Minibinder designs against a STAS domain-containing protein

The target was a STAS domain-containing protein from Flavobacteriaceae: MALEIKEQHGIFEILGTVTSQNLGALSIYFQTVLEKEESIVVNIEGVVKMDSSSALFFEKLYKEAAASHKVVTIVGKQNADIAKIMRMTKTDYILSPDRA

The starting binder, and first parent sequence, was: SKLEEALKELEKLKKKLIANAKDKDKIREISDELEKVVDEYPDELADGGYIKFTGERDPFMEAVYKLLLEFLKYMIRITKERIKEAKANGN

The two are predicted to dock like this:
Amino acid sequence: MALEIKEQHGIFEILGTVTSQNLGALSIYFQTVLEKEESIVVNIEGVVKMDSSSALFFEKLYKEAAASHKVVTIVGKQNADIAKIMRMTKTDYILSPDRA
Amino acid sequence: SKLEEALKELEKLKKKLIANAKDKDKIREISDELEKVVDEYPDELADGGYIKFTGERDPFMEAVYKLLLEFLKYMIRITKERIKEAKANGN
């Protein structure tokens, strides 16, 4: 299944399957975005499959932005499968309480 | 072979992408062409995890360029490895 990134007004919607195979490309993509933006929203509600390495990737993105005084807001709390994986990896604290 | 055909198409797209690094219309065109290549060689390229981007704003086209470039580099490397393995196994 393909992974899709939809962007509108600083909101980055990720759809499909996040795998270790595309994390390198995603890392470079968001690092480049954050060179130009101080605050973005990454919506992962549409992710249908995620593993532990992908959860750790989003945690890293969140923490590195904060270390650079930038904000990555991760929206995905209503996706039960994602919430479960992030609870298991102890990364669920990064999920915004706000709904997409 | 189908793998060698797929590799040839990926290398053409990579060269085209690098040549058009600041041309947002060409970058979008190349993204569409890559999707077609993946669709034409599903057994060869499906495991690579194609990334489709539908961005609305020009400020992020550098990020799209870098994403596509890294994805193409990855796919080319994996395809070359699979060709090497196939030849080593008498395929």

All structures and outcomes described here were predicted by a model rather than measured, and real binding may differ.

The first design, A63L+Y74Q, was predicted to leave binding about the same. In the binder's third helix, Leu63 lay against target Tyr29 and Thr32 as alanine had, while Gln74 gave up the tyrosine's contact with target Gln21. Binder Arg57 gained a salt bridge to target Glu7, but binder Phe60 lost target Phe12 and Val33, so gains and losses may have cancelled. The parent sequence was kept.

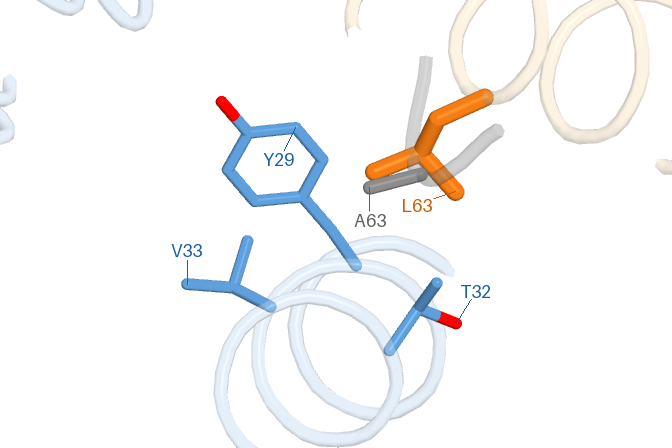
A63L is shown with target Tyr29, Thr32 and Val33, with the old side chain gray, the new one orange and target residues blue. Each close-up shows one of several predicted models, with close polar atoms joined by dashes; the text follows the consensus of the predictions, so the two can differ.

I51Q+R57E made the binder less likely to bind, by the model, and was dropped. In the parent sequence, loop residue Ile51 rested on target Leu3, Ile5 and Asn22, and Arg57 met target Glu7. The model could not place the variant reliably, so its contacts are unknown. A polar group among nonpolar neighbors and an acid near Glu7 were both plausible liabilities.

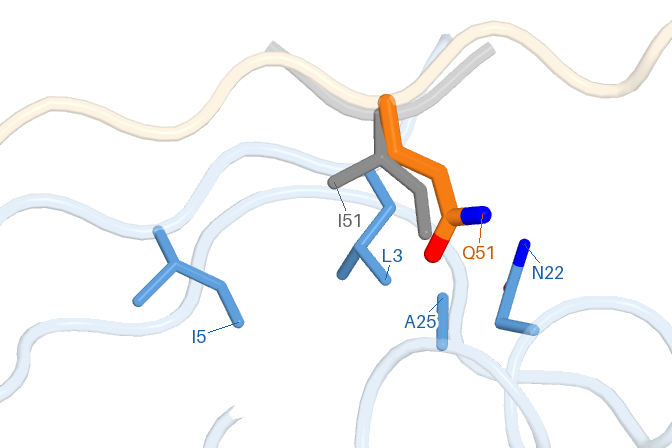
I51Q is shown with target Leu3, Ile5, Asn22 and Ala25.

L67A was predicted to boost binding greatly. Leu67, in the binder's third helix, had contacted target Tyr29, whereas alanine met both Ala25 and Tyr29. The smaller side chain probably let the binder helix fit more snugly against the target helix. This design became the parent sequence.

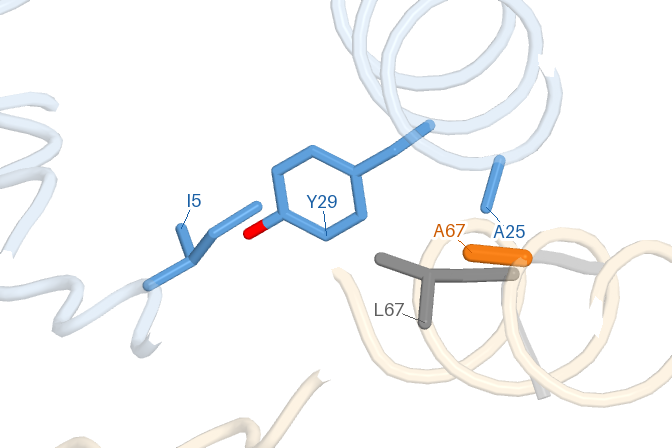
L67A is shown with target Ile5, Ala25 and Tyr29.

With A67F+E70W, binding became far less likely, by the model. Binder Phe67 kept target Ala25 but lost Tyr29. One turn along, Trp70 added target Gly24 to the glutamate's contacts with Ala25 and Ile28, and binder Lys66 gained a salt bridge to target Glu35. Bulky rings may have crowded the two helices, although neither substitution was tested alone. Both were discarded.

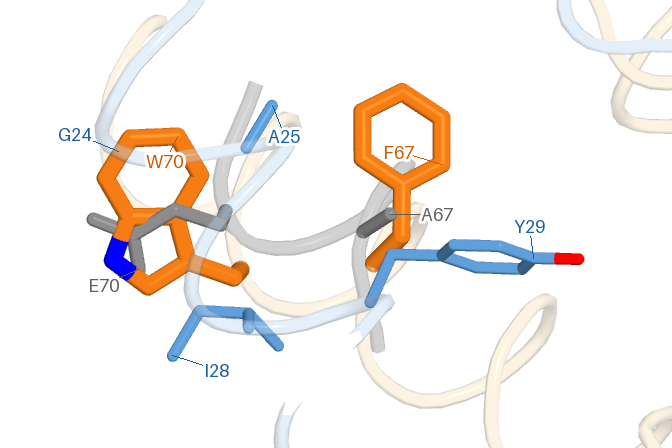
A67F+E70W is shown with target Gly24, Ala25, Ile28 and Tyr29.

The model predicted that E56I+R57S would boost binding. Glu56 and Arg57, in the loop after the binder's strand, had only grazed the target in the parent sequence. Ile56 now lay along target Ile5, Lys6 and Glu7, and Ser57 hydrogen-bonded to Glu7 through both backbone and side chain. Together they seemed to seat the loop against the target strand, and both entered the parent sequence.

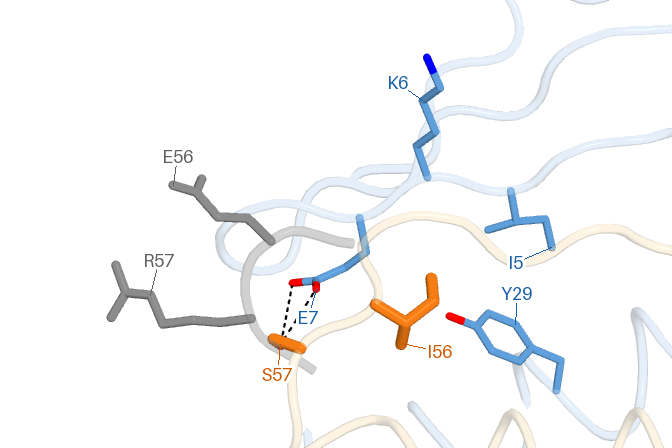
E56I+R57S is shown with target Ile5, Lys6, Glu7 and Tyr29, with the old binder laid onto the new pose.

K52V+I56K was predicted to diminish binding sharply. In the binder's strand, Val52 kept the backbone hydrogen bonds to target Leu3 and Ile5 but lost the lysine's contact with the oppositely charged Glu4. Binder Lys56 only brushed target Glu7, giving up the isoleucine's packing along the strand. Either loss could have mattered, and the parent sequence stood.

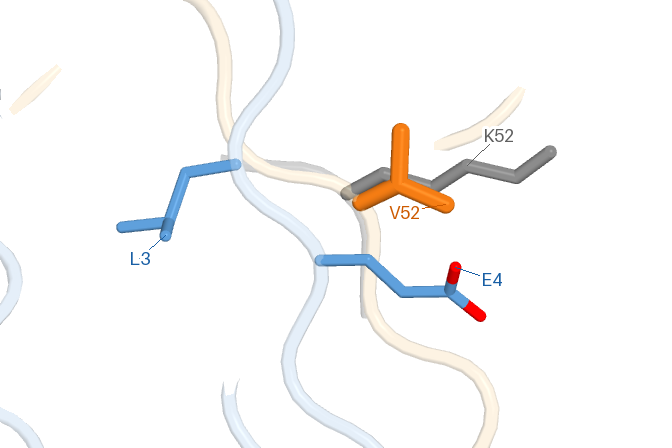
K52V is shown with target Leu3 and Glu4.

G55E+A86E made little difference to predicted binding and was not retained. Binder Glu55, in the loop, only skimmed target Lys6 and Glu7, much as glycine had skimmed Glu7. Position 86 in the third helix had no stable target contact with either residue, so neither acid appeared to have much to act on.

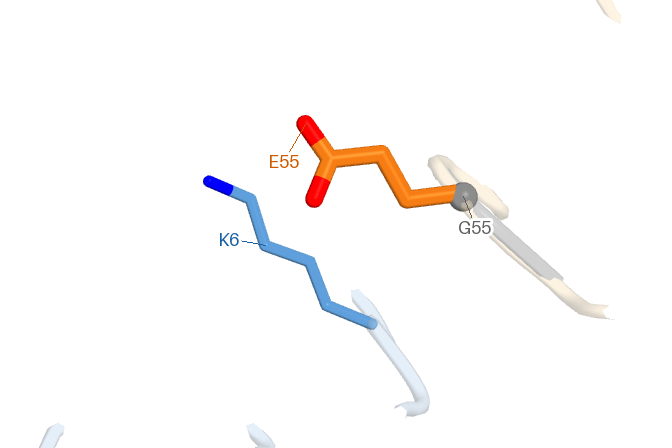
G55E is shown with target Lys6.

By the model, the F53V design was less likely to bind. Phe53 had reached from the binder's strand to both Ile5 on the target strand and Tyr29 on the target helix. Valine hardly touched either, suggesting that this site needed size as well as nonpolar character. Neighboring binder Thr54 also lost its packing against target Glu4 and Lys6. Phenylalanine stayed.

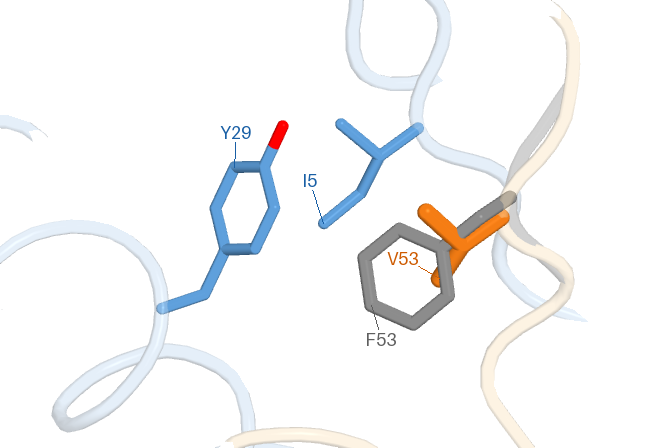
F53V is shown with target Ile5 and Tyr29.

T54G+K66A left the binder about as likely to bind, by the model. Binder Gly54 kept the backbone hydrogen bond to target Ile5 but lost the threonine's hydrogen bond to Glu4 and its packing with Glu4 and Lys6. In the third helix, Ala66 barely reached target Thr32, where lysine had rested. Both side chains appeared dispensable, but the parent sequence was unchanged.

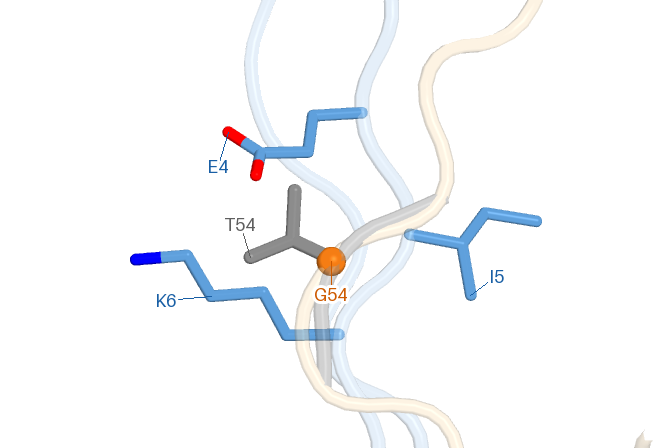
T54G is shown with target Glu4, Ile5 and Lys6.

The loop substitutions G49K+F60K were predicted to diminish binding greatly. Binder Phe60 had nestled among target Glu7, Gly10, Phe12, Val33 and Glu37. Lysine kept most of these neighbors and formed salt bridges with both glutamates, yet its charge may have been poorly suited to Phe12 and Val33. Binder Lys49 also traded the glycine's backbone hydrogen bond to target Asn22 for contact with Gln21, so the cost could not be assigned to one position. Neither was kept.

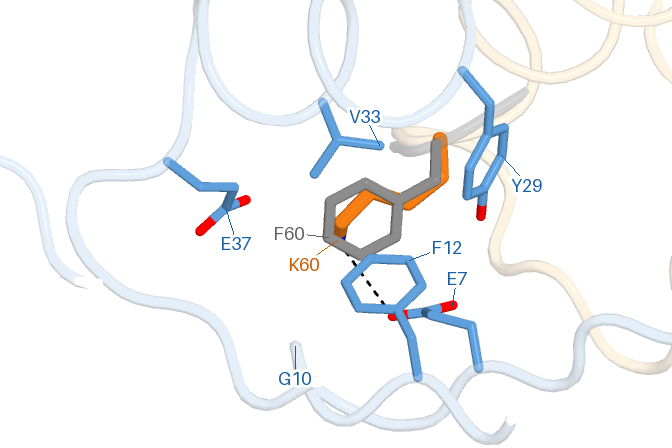
F60K is shown with target Glu7, Gly10, Phe12, Tyr29, Val33 and Glu37.

Predicted binding held roughly steady with G55D. Like glycine, aspartate at this binder loop position made only glancing contact with target Glu7. Binder Tyr50 gained contact with target Ala2 and a backbone hydrogen bond to Leu3, without evident benefit. Gly55 remained in the parent sequence.

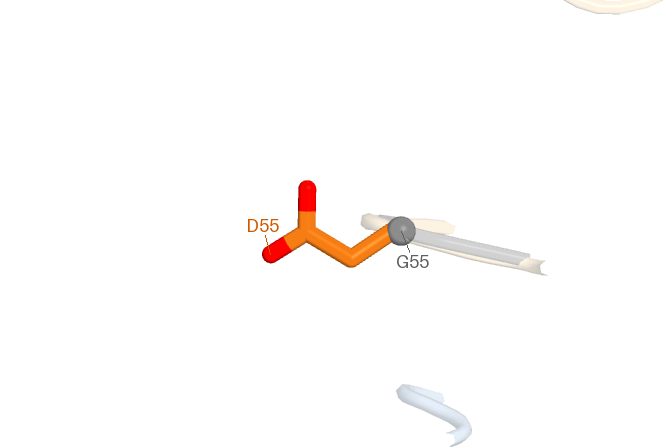
G55D is shown, with no target residue close enough to be drawn.

A63E was predicted to diminish binding and was set aside. Binder Glu63 kept the alanine's contacts with target Tyr29 and Thr32, adding Val33 and a salt bridge to Lys36. However, neighboring binder Glu62 lost its own bridge to that lysine and its contact with Thr32. The new acid seemed merely to take over an existing pairing while bringing charge against a largely nonpolar surface.

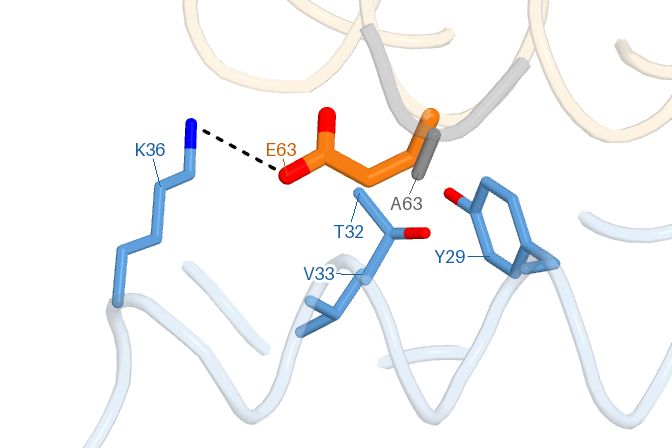
A63E is shown with target Tyr29, Thr32, Val33 and Lys36.

The design carrying G48T+Y74V was more likely to bind, by the model. Binder positions 48, in a loop, and 74, in the third helix, only grazed target Gln21 before and after, so their own contacts did not explain the result. The effect may have been indirect: binder Tyr50 gained contact with target Ala2 and a backbone hydrogen bond to Asn22, and binder Thr54 paired its backbone with target Glu7. This design became the parent sequence.

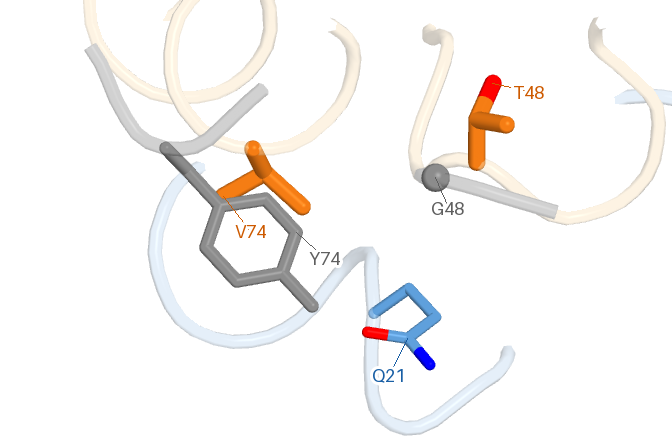
G48T+Y74V is shown with target Gln21.

T54S had no appreciable effect on predicted binding. In the binder's strand, serine preserved the hydrogen bond to target Glu4, the contact with Lys6 and the backbone pairing with Ile5, though not that with Glu7. The threonine's methyl group apparently mattered little, and the parent sequence was retained.

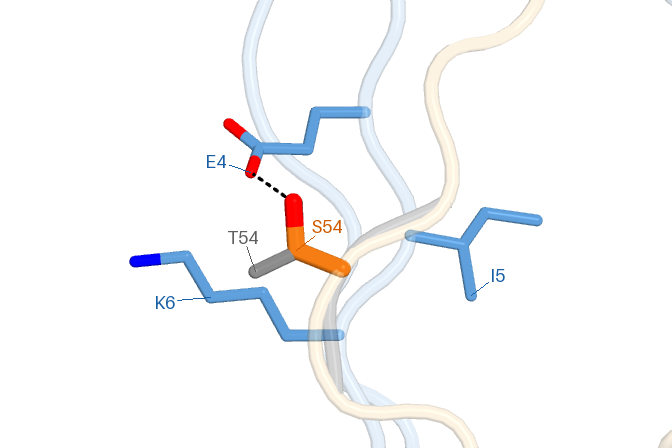
T54S is shown with target Glu4, Ile5 and Lys6.

I51D made binding far less likely, by the model. Binder Ile51 had sat against a nonpolar patch formed by target Leu3, Ile5 and Leu26. Aspartate kept only Leu3 among these and hydrogen-bonded to target Asn22. That bond probably could not repay the lost packing and the cost of a charge beside the patch. Isoleucine stayed.

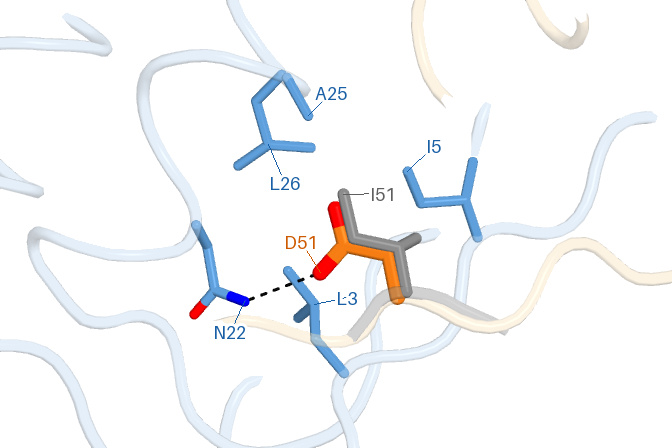
I51D is shown with target Leu3, Ile5, Asn22, Ala25 and Leu26.

The model expected T48N+A63L to diminish binding. Binder Asn48, like threonine, scarcely met target Gln21. Binder Leu63 kept target Thr32 but exchanged Tyr29 for Val33 and Lys36, while binder Thr54 lost its backbone bond to target Glu7. Leu63 had kept Tyr29 and been tolerated in the first design, so the loss may have reflected its changed surroundings or the substitution at 48. The pair was not adopted.

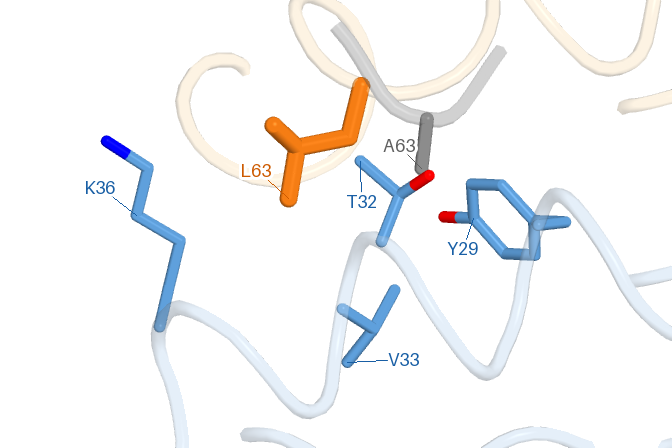
A63L is shown with target Tyr29, Thr32, Val33 and Lys36.

D47S+T54I gave a design less likely to bind, by the model, and was not carried forward. Binder loop position 47 stayed at the fringe of target Gln21. Binder Ile54 lay against target Glu4 and Lys6 and kept its backbone bond to Ile5, but lost the hydrogen bonds to Glu4 and Glu7. Since glycine had been tolerated without those bonds, the isoleucine's bulk or the change at 47 seemed a likelier cause.

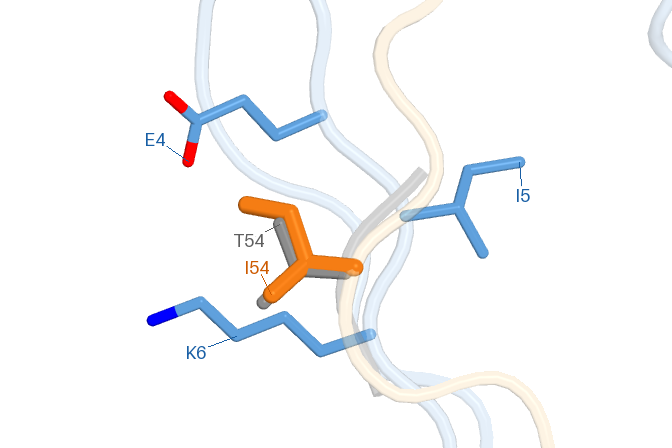
T54I is shown with target Glu4, Ile5 and Lys6.

The best design overall carried G48T+E56I+R57S+L67A+Y74V and was, by the model, far more likely to bind than the start: SKLEEALKELEKLKKKLIANAKDKDKIREISDELEKVVDEYPDELADTGYIKFTGISDPFMEAVYKALLEFLKVMIRITKERIKEAKANGN

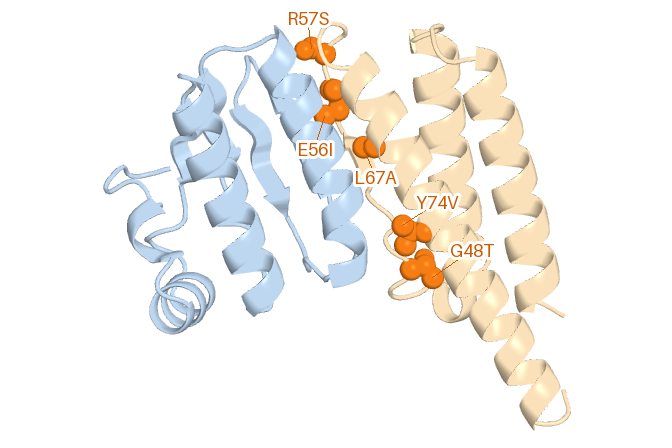
The whole final complex is shown with the target pale blue, the binder pale orange and the side chains that differ from the start as orange spheres.

The predictions favored a binder that paired the backbone of residues 52 and 54 with target Leu3, Ile5 and Glu7 and laid a helix along target Ala25, Tyr29 and Thr32. Around the binder's strand, they favored large nonpolar side chains: Ile51 against target Leu3, Ile5 and Leu26, and Phe53 between target Ile5 and Tyr29. Paired substitutions also pointed, less directly, to binder Phe60 against target Phe12 and Val33, Lys52 beside target Glu4, and a nonpolar Ile56 with a small, hydrogen-bonding Ser57 at target Glu7. On the binder's helix, alanine was preferred at 67 and was not bettered at 63. Binder Thr48 and Val74 helped as a pair despite little direct contact, while positions 55, 66 and 86 tolerated the changes tried and 54 accepted smaller residues. The predictions argued against an acid at binder position 51 or 63, a short side chain at 53 and bulk at 67, and a new salt bridge or hydrogen bond was not by itself a sign of better predicted binding.